Antibody Fv variants against a bacterial sigma 54 modulation protein

The starting design was an antibody Fv that sat across a mostly helical face of its target, the bacterial sigma 54 modulation protein / S30EA ribosomal protein, with loops from both the heavy chain (HC) and the light chain (LC). All structures and binding outcomes here were computed, with no measurements behind them.

Target sequence: MQIQVNTDDNISGRETLVARVQEDVEQGLARFAQQVTRIEVHLSDENAAKPGDSDKRCLMEARPSGQKPVAVTHMAATLPEAWAGAIKKLRALLDTQLGKLNEKKGAESIRDNDLR

Starting design: VH: EVQLVESGGGLVQPGGSLRLSCAASEFTLSFYGMSWVRQAPGKGLEWVSVILVSGRTYYADSVKGRFTISRDNSKNTLYLQMNSLRAEDTGVYYCARLDFRYLAYWGQGTLVTVSS VL: DIQMTQSPSSLSASVGDRVTITCQASQDIIMFLNWYQQKPGKAPKLLIFDASTLQTGVPSRFSASGSGTDFTFTISSLQPEDIATYYCHQSVSRPETFGQGTRLEIK

The two are predicted to dock like this:
């Protein structure tokens, strides 16, 4: 699973942030590593354009093999919250799109909006 | 609820070995990074080791080469193999589950005493 | 290795007081600092992660701020149940490191 991270020009500490994001994505989506070929992450700081508390944005796109891509956006007060929220949203969408094959909680909970 | 239960602590002579276990329940251990953290009597917390979802491991310099973190996914159990024990290894050993990189859930700890 | 230095090492305060603890990192850790509470005889509990984000279920009297090397943890109105030792923890670089702890007592 390839993870590409792109950051806004005004985000300081880019090398450390990129390394942290890559590891968080790798760990948070690890159960999809055999099914997803690529994850693209885009981080931006929108404080100059938008007043308010939730001005950090993470756009995250997954490319499952043989499936249509899925993408999510999450806004938060900090960059780590933004990408953590995006990971959680993307995990939920991948569970739905690919079925919950790796998730067993004592009951069958596979949901799929596609033909199954 | 998430539960972590450590075991395998006890009294051991310097140069001896112990194997600590951390039984996980209410979650699949292999989906999360797992850490060991120790605390000498009356002292602060010391990070010992982590195993990531990928299987990569990292160790504190004070234990590197002597301690081995591992897991058995079929038993939902984390291990710490401790060899060549020293008096300074005495303390309470906690296992913890990571949410991303922060130690969100902790066990109750198991006491290791290294003494003649 | 990144060293974490907490101040003060211990303090006493009255119920209702505002309590402040500081943590200084030997290198730039951006916002990757976490705060834990450990009550006597108990395991540590995560209160705040990534400098300022409260863990779910943590009372709003707890707050924290900072970036780079200087971080602050605050209890706005001290309660009797807040008797504990508090630790900062950097999670940016391995080996991960904790501050030496701050023991908080009620007068």
């Amino acid at each position: 699973m390839q993870i590409q991270v792109n950051t806004d020009d005004n985000i300081s500490g880019r090398e450390t942030l990129v390394a942290r994001v890559q590891e968080d994505v790798e760990q948070g989506l690890a159960r999809f590593a055999q099914q997803v070929t690529r994850i693209e992450v885009h981080l931006s700081d929108e404080n100059a354009a938008k007043p308010g508390d939730s001005d950090k944005r993470c756009l995250m796109e997954a490319r499952p093999s043989g499936q249509k891509p899925v993408a999510v956006t999450h806004m938060a007060a900090t960059l780590p919250e933004a990408w953590a929220g995006a990971i959680k949203k993307l995990r939920a969408l991948l569970d739905t799109q690919l079925g919950k094959l790796n998730e067993k909680k004592g009951a069958e909970s596979i949901r799929d909006n596609d033909l199954r | 609820e998430v539960q972590l239960v450590e075991s395998g602590g006890g009294l051991v002579q310097p140069g001896g070995s112990l194997r600590l276990s951390c039984a996980a329940s209410e979650f699949t251990l292999s989906f999360y990074g797992m850490s060991w953290v120790r605390q000498a009597p009356g002292k602060g917390l010391e990070w010992v080791s982590v195993i990531l979802v990928s299987g990569r491991t990292y160790y504190a310099d004070s234990v590197k080469g002597r301690f081995t973190i591992s897991r058995d996914n079929s038993k939902n159990t984390l291990y710490l193999q401790m060899n060549s024990l020293r008096a300074e290894d005495t303390g309470v050993y906690y296992c913890a589950r990571l949410d991303f990189r922060y130690l969100a859930y902790w066990g109750q700890g198991t006491l290791v005493t290294v003494s003649s | 290795d990144i060293q974490m230095t907490q101040s003060p090492s211990s303090l006493s305060a009255s119920v209702g007081d505002r309590v402040t603890i500081t943590c200084q990192a030997s290198q730039d850790i951006i916002m990757f600092l976490n705060w834990y509470q450990q009550k006597p005889g108990k395991a540590p509990k995560l209160l705040i992660f990534d400098a300022s984000t409260l863990q779910t279920g943590v009372p709003s009297r707890f707050s924290a701020s900072g970036s780079g090397t200087d971080f602050t943890f605050t209890i706005s109105s001290l309660q009797p149940e807040d008797i504990a030792t508090y630790y900062c923890h950097q999670s940016v670089s391995r080996p991960e490191t904790f501050g030496q702890g701050t023991r908080l007592e009620i007068k």

Numbering runs sequentially along each chain and follows no antibody scheme. Binder residues carry HC or LC, and residues without a prefix belong to the target.

On the heavy side, HC F31 lay against R31, HC L52 against E23, and HC V53 against Q27 and A30, with a backbone hydrogen bond to Q27. HC F100 packed on D24, A84 and I87. On the light side, LC I30 met G13 and T16, LC M31 met P80, and LC F32 covered T16, L17, R20 and W83. Salt bridges joined HC R56 to E26, both HC R101 and LC R94 to E23, and LC D50 to R20. HC R101 also lay against R20, despite their shared positive charge.

The first variant, LC I30L with LC T53R and LC S91D, should bind more tightly than the starting design, according to the modeling. In CDR-L1, LC L30 kept the contacts with G13 and T16 and reached L17 as well. In CDR-L2, threonine had only grazed E81, whereas the longer, positive LC R53 formed a salt bridge with it and lay along A77 and T78. LC D91 in CDR-L3, like the serine before it, hardly met R20. The pose shifted, bringing LC F49 onto E81 and LC D50 onto T78, while the bridges from LC D50 to R20 and HC R101 to E23 were lost. Extra nonpolar contact and the new charge pair are plausible reasons for the gain, though the changes were not tested separately. This variant became the running best.

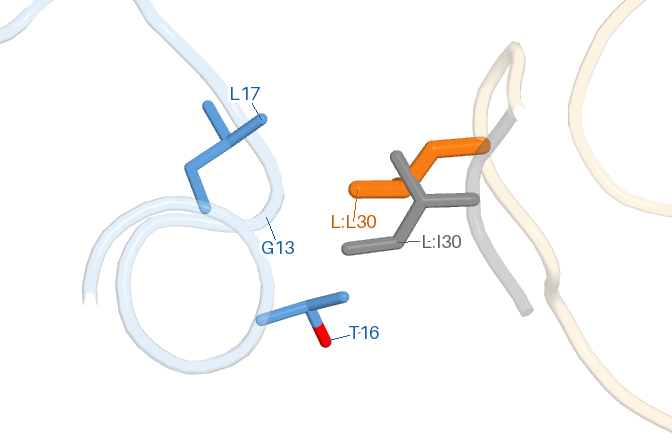
LC I30L beside G13, T16 and L17, with the old side chain in gray, the new one in orange and target residues in blue. The close-ups each come from a single predicted structure, whose polar contacts are dashed; the text follows the consensus of the predictions, so the two can differ.

With HC R101Y applied, predicted binding was reduced. This CDR-H3 arginine had packed on R20 and, in the running best, bridged to D24. Tyrosine packed on R20 and P80, and in the shifted pose LC D91 paired with R20. Relieving the repulsion between arginines apparently did not make up for losing a positive charge beside the target's acidic residues. The arginine stayed.

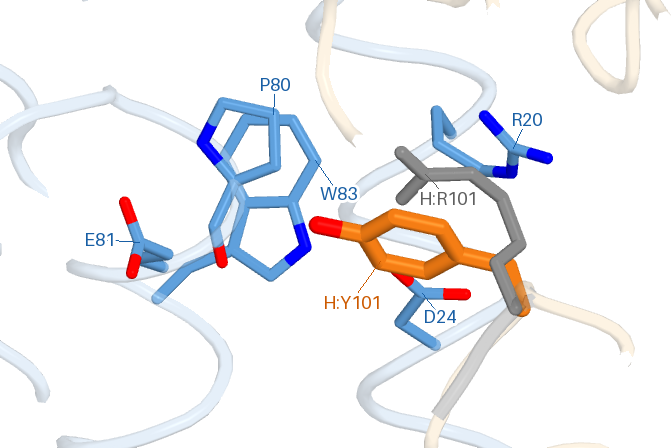
HC R101Y with R20, D24, P80, E81 and W83.

The computed outcome of HC Y32M was essentially no change. The CDR-H1 tyrosine had only brushed D114, and methionine found no lasting partner, so there was probably little to lose. The change was not kept.

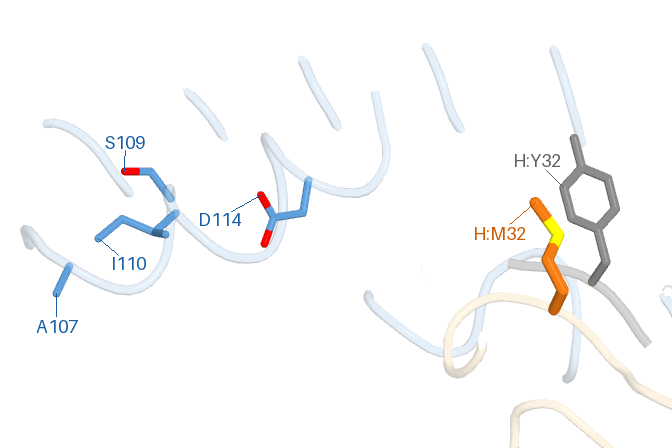
HC Y32M with A107, S109, I110 and D114.

HC F31L, HC L52M and LC F49Y together probably made little difference to predicted binding. HC L31 lost the faint contact that phenylalanine had with R31, and HC M52 in CDR-H2 kept Q27 but let go of E23. In the framework, LC Y49 still packed on E81 and added a hydrogen bond to it. Small gains and losses may have canceled, and none of the three was carried forward.

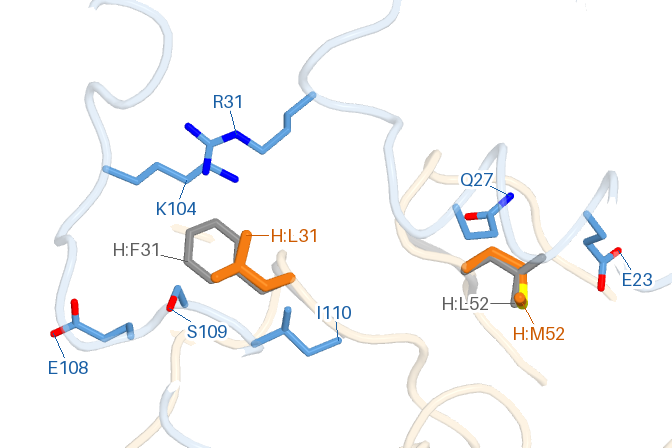
HC F31L and HC L52M with target residues including E23, Q27 and R31.

Modeling suggested that, upon LC F32Y and LC R94Y, the binder lost much of its affinity. LC F32 had rested among L17, R20, P80 and W83, and LC R94 had bridged to E23 while lying close to the positive R20. The variant could not be placed reliably on the target, so its contacts offered no explanation. A hydroxyl in a largely nonpolar site, a missing charge pair, or both could have been responsible. Both changes were dropped.

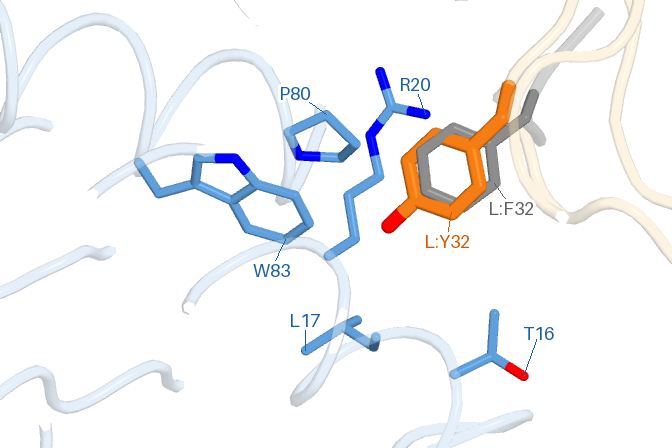
LC F32Y with T16, L17, R20, P80 and W83.

The variant with HC D99H and LC L30Q was expected to bind far less tightly than the running best. In CDR-H3, histidine reached L115 where aspartate had had no regular contact. LC Q30, however, only skimmed S12, G13, T16 and L17, the last three of which leucine had packed against, and LC D50 stopped packing on T78. A polar amide plausibly suited this patch less well than leucine, although the histidine may have shared the blame. Neither was kept.

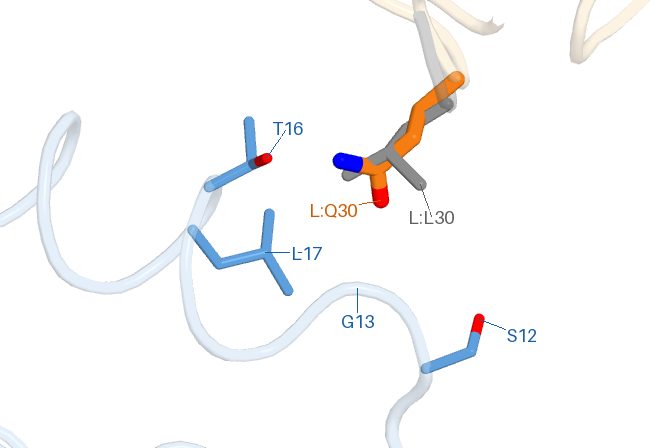
LC L30Q with S12, G13, T16 and L17.

With HC S54G and HC Y102R applied, binding was predicted to be enhanced. Glycine in CDR-H2 gave up the serine's hydrogen bonds to Q27, and arginine in CDR-H3 lost the tyrosine's slight touch on P80. Neither new residue held a contact, so direct interactions did not explain the gain. The pose did shift: HC V53 regained A30, HC R101 bridged to E23 again, and LC D91 formed a salt bridge with R20. Meanwhile HC L52 left E23, LC F49 left E81, and LC D50 lost its hydrogen bond to T78. The benefit may have come from this reseating. Both changes entered the running best.

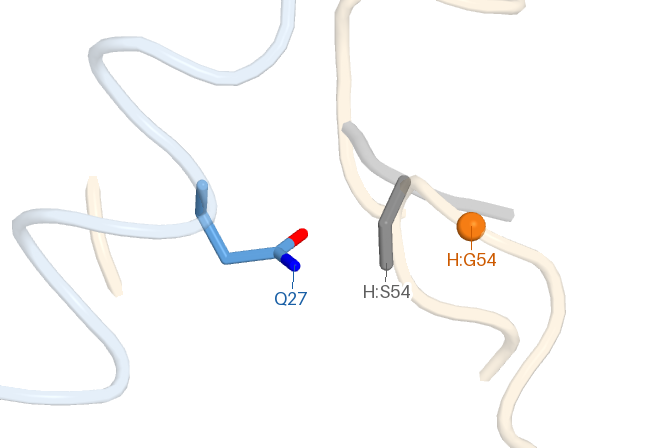
HC S54G with Q27.

The modeled outcome of HC R56L was about the same binding. The CDR-H2 arginine had formed a salt bridge with E26, and leucine made no persistent contact. That bridge seemingly contributed little, as is common for charge pairs exposed to water. The running best was unchanged.

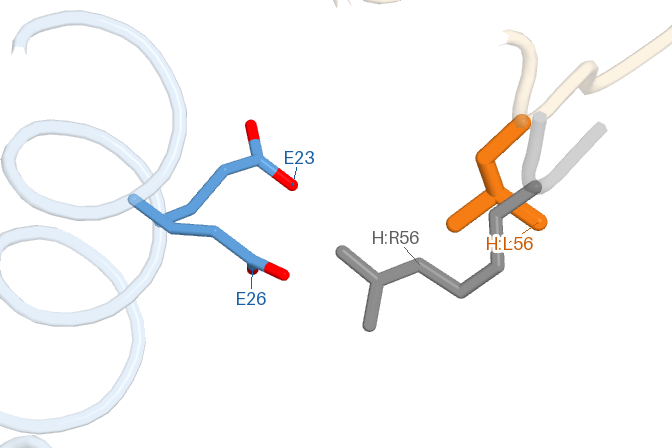
HC R56L with E23 and E26.

HC V53A with LC V92P probably impaired binding, going by the prediction. Alanine kept the backbone hydrogen bond and packing at Q27 but no longer reached A30. In CDR-L3, valine had lightly touched T16 and R20, and proline touched only T16. HC L52 returned to E23. The smaller nonpolar surface at HC 53 or the backbone restriction imposed by proline could account for the loss, and both valines stayed.

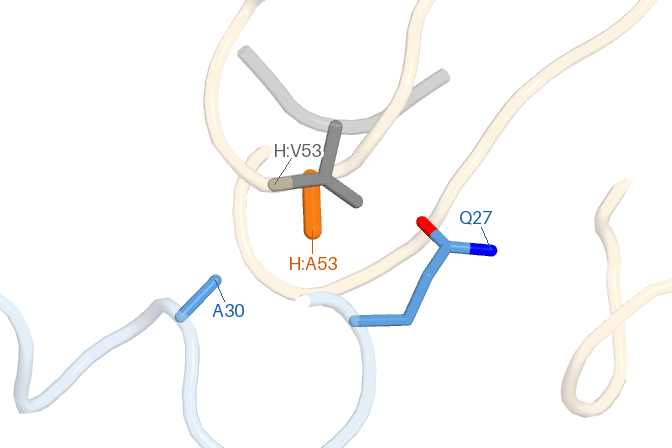
HC V53A with Q27 and A30.

Modeling suggested that, upon HC G33N, the binder gained affinity. The CDR-H1 glycine had had no stable contact, whereas asparagine packed against Q27 and made a backbone hydrogen bond with it. HC F100 gained such a bond to Q27 too, HC F31 reached A30, and HC L52 met E23. HC V53 lost its own bond to Q27, and LC L30 left G13. As the only change, the asparagine could be credited, probably because a small polar side chain filled unused space beside the target glutamine. It joined the running best.

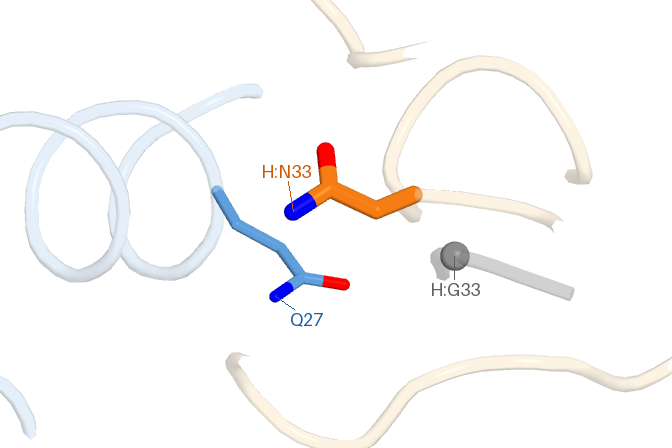
HC G33N with Q27.

The variant with HC L98F, HC D99S and LC R53M should, by the modeling, bind less tightly than the running best. Both CDR-H3 positions had been in marginal contact with Q27; now HC F98 made a backbone hydrogen bond to it and HC S99 lay against D114. Methionine at LC 53 packed on E81 but could not pair with its charge. In the shifted pose, HC R97 bridged to D112 and HC F100 met G28, but HC F100 lost A84 and its bond to Q27, and HC R101 lost its bridge to E23. Disturbing CDR-H3 may have mattered as much as removing the arginine. All three were dropped.

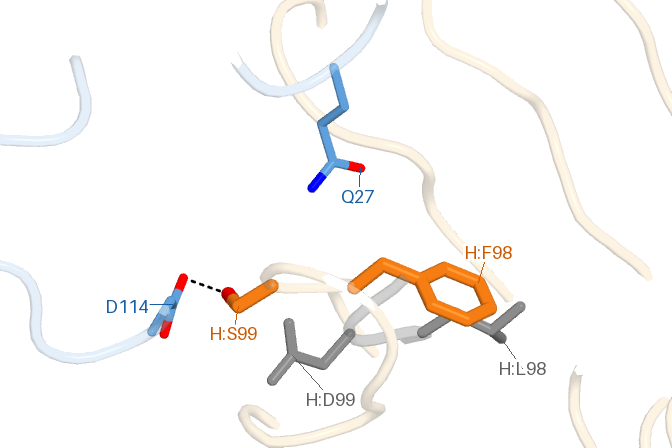
HC L98F and HC D99S with Q27 and D114.

With LC F32D applied, predicted binding was greatly reduced. Phenylalanine had packed on L17, R20 and P80, and aspartate replaced all of this with a salt bridge to R20. The pose moved, LC L30 came off T16 and L17, and HC N33 lost its hydrogen bond to Q27 while HC L98 gained one. A charge pair was evidently a poor substitute for a ring that covered nonpolar surface and perhaps steadied its neighbors. The phenylalanine stayed.

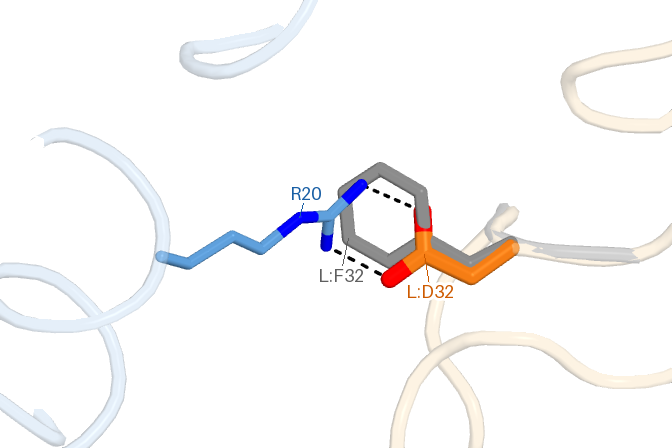
LC F32D with R20, the old binder laid onto the new pose.

The computed outcome of HC Y32L with LC F32Y was a large loss. Leucine at HC 32 grazed Q27 just as tyrosine had. LC Y32 kept R20 but lost L17 and P80, and LC L30 also left L17. Since HC 32 had tolerated methionine and LC F32Y had already featured in a large loss, the light-chain change was the likelier cause, perhaps because the site could not accommodate a hydroxyl. Neither change was kept.

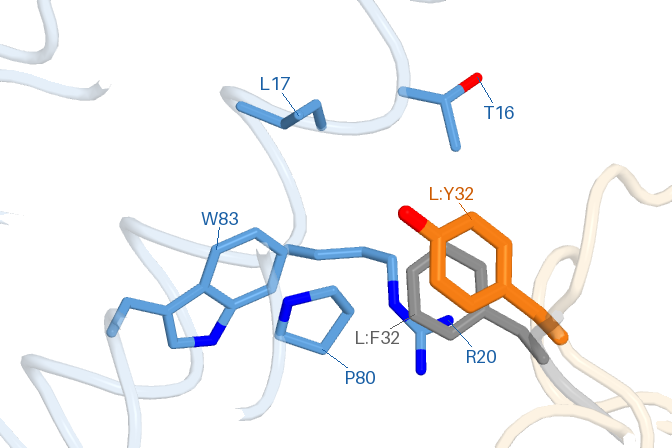
LC F32Y with T16, L17, R20, P80 and W83.

LC V92D probably made no real difference to modeled binding. Aspartate, like valine, sat at the fringe of T16 and R20 and formed no salt bridge, while LC L30 lost T16. The position seemed too peripheral for a negative charge to help, and the valine was retained.

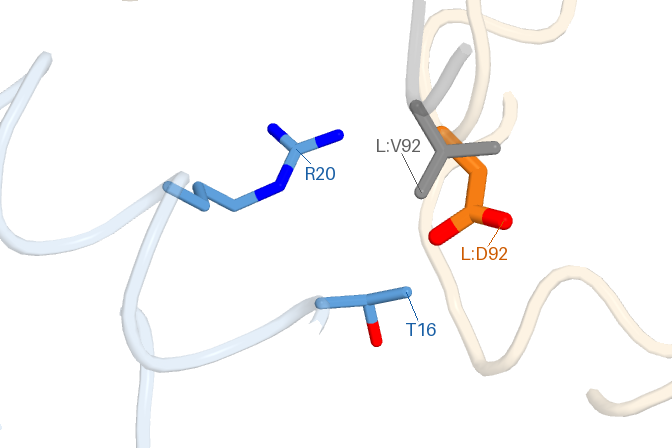
LC V92D with T16 and R20.

Modeling suggested that, upon HC Y32R, the binder roughly retained its affinity. Arginine touched Q27 as lightly as tyrosine had, and a shift in pose put LC R53 near the positive R116. As with methionine, this side chain appeared to matter little. The change was not carried forward.

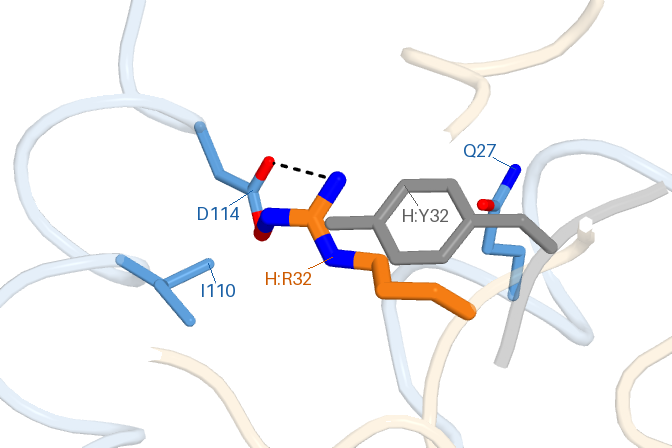
HC Y32R with Q27, I110 and D114.

The variant with HC N33H, LC R53Q and LC R94Y was expected to bind about as well as the running best. Histidine kept the asparagine's contacts with Q27 and added a hydrogen bond to the backbone of E23. LC Q53 packed on E81 without a salt bridge, and LC Y94 replaced the bridge to E23 with a hydrogen bond. Among other adjustments, LC F32 reached W83, HC L98 took over from HC F100 in bonding to Q27, and HC R101 was no longer close to the charge of R20. New contacts may have offset the two missing bridges. The tolerance of LC R94Y here also pointed to LC F32Y as the main problem in their earlier pairing. None of the three was kept.

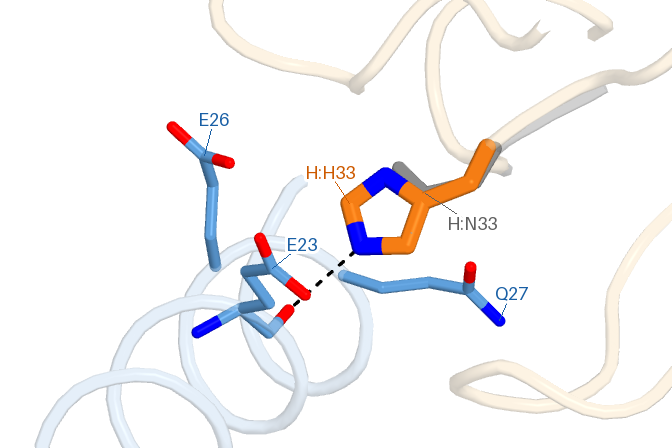
HC N33H with E23, E26 and Q27.

The best design overall was the one completed by HC G33N, which also carried HC S54G, HC Y102R, LC I30L, LC T53R and LC S91D. It was predicted to bind far better than the starting design, with a confidently modeled interface.

Final design: VH: EVQLVESGGGLVQPGGSLRLSCAASEFTLSFYNMSWVRQAPGKGLEWVSVILVGGRTYYADSVKGRFTISRDNSKNTLYLQMNSLRAEDTGVYYCARLDFRRLAYWGQGTLVTVSS VL: DIQMTQSPSSLSASVGDRVTITCQASQDILMFLNWYQQKPGKAPKLLIFDASRLQTGVPSRFSASGSGTDFTFTISSLQPEDIATYYCHQDVSRPETFGQGTRLEIK

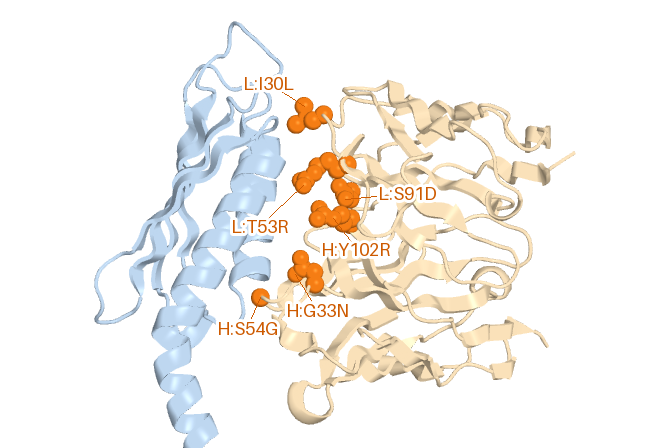
The whole final complex, with the target in pale blue, the binder in pale orange and side chains that differ from the start as orange spheres.

For this target, the predictions favored nonpolar side chains over the patch formed by T16, L17, R20 and P80, above all phenylalanine at LC 32, with leucine at LC 30 beside it. Every variant with aspartate or tyrosine at LC 32, or glutamine at LC 30, fared much worse. Around Q27 and A30 they favored a polar, hydrogen-bonding residue at HC 33, asparagine or possibly histidine, and valine at HC 53. Glycine at HC 54 and arginine at HC 102 helped as a pair, apparently indirectly. HC F100 on D24, A84 and I87 and LC M31 on P80 were part of both the starting and final interfaces but were never varied.

Among the charges, the clearest predicted preference was for arginine over tyrosine at HC 101, near E23 and D24. LC R53 at E81, LC D91 at R20 and LC R94 at E23 completed the pairing, though none was tested alone and the latter two arginines could be replaced when HC N33H came with them. The changes at HC 32 and HC 56 that were tested alone, and aspartate at LC 92, offered little. The main thing the predictions argued against was giving up nonpolar packing near L17 and P80, even in exchange for a new salt bridge.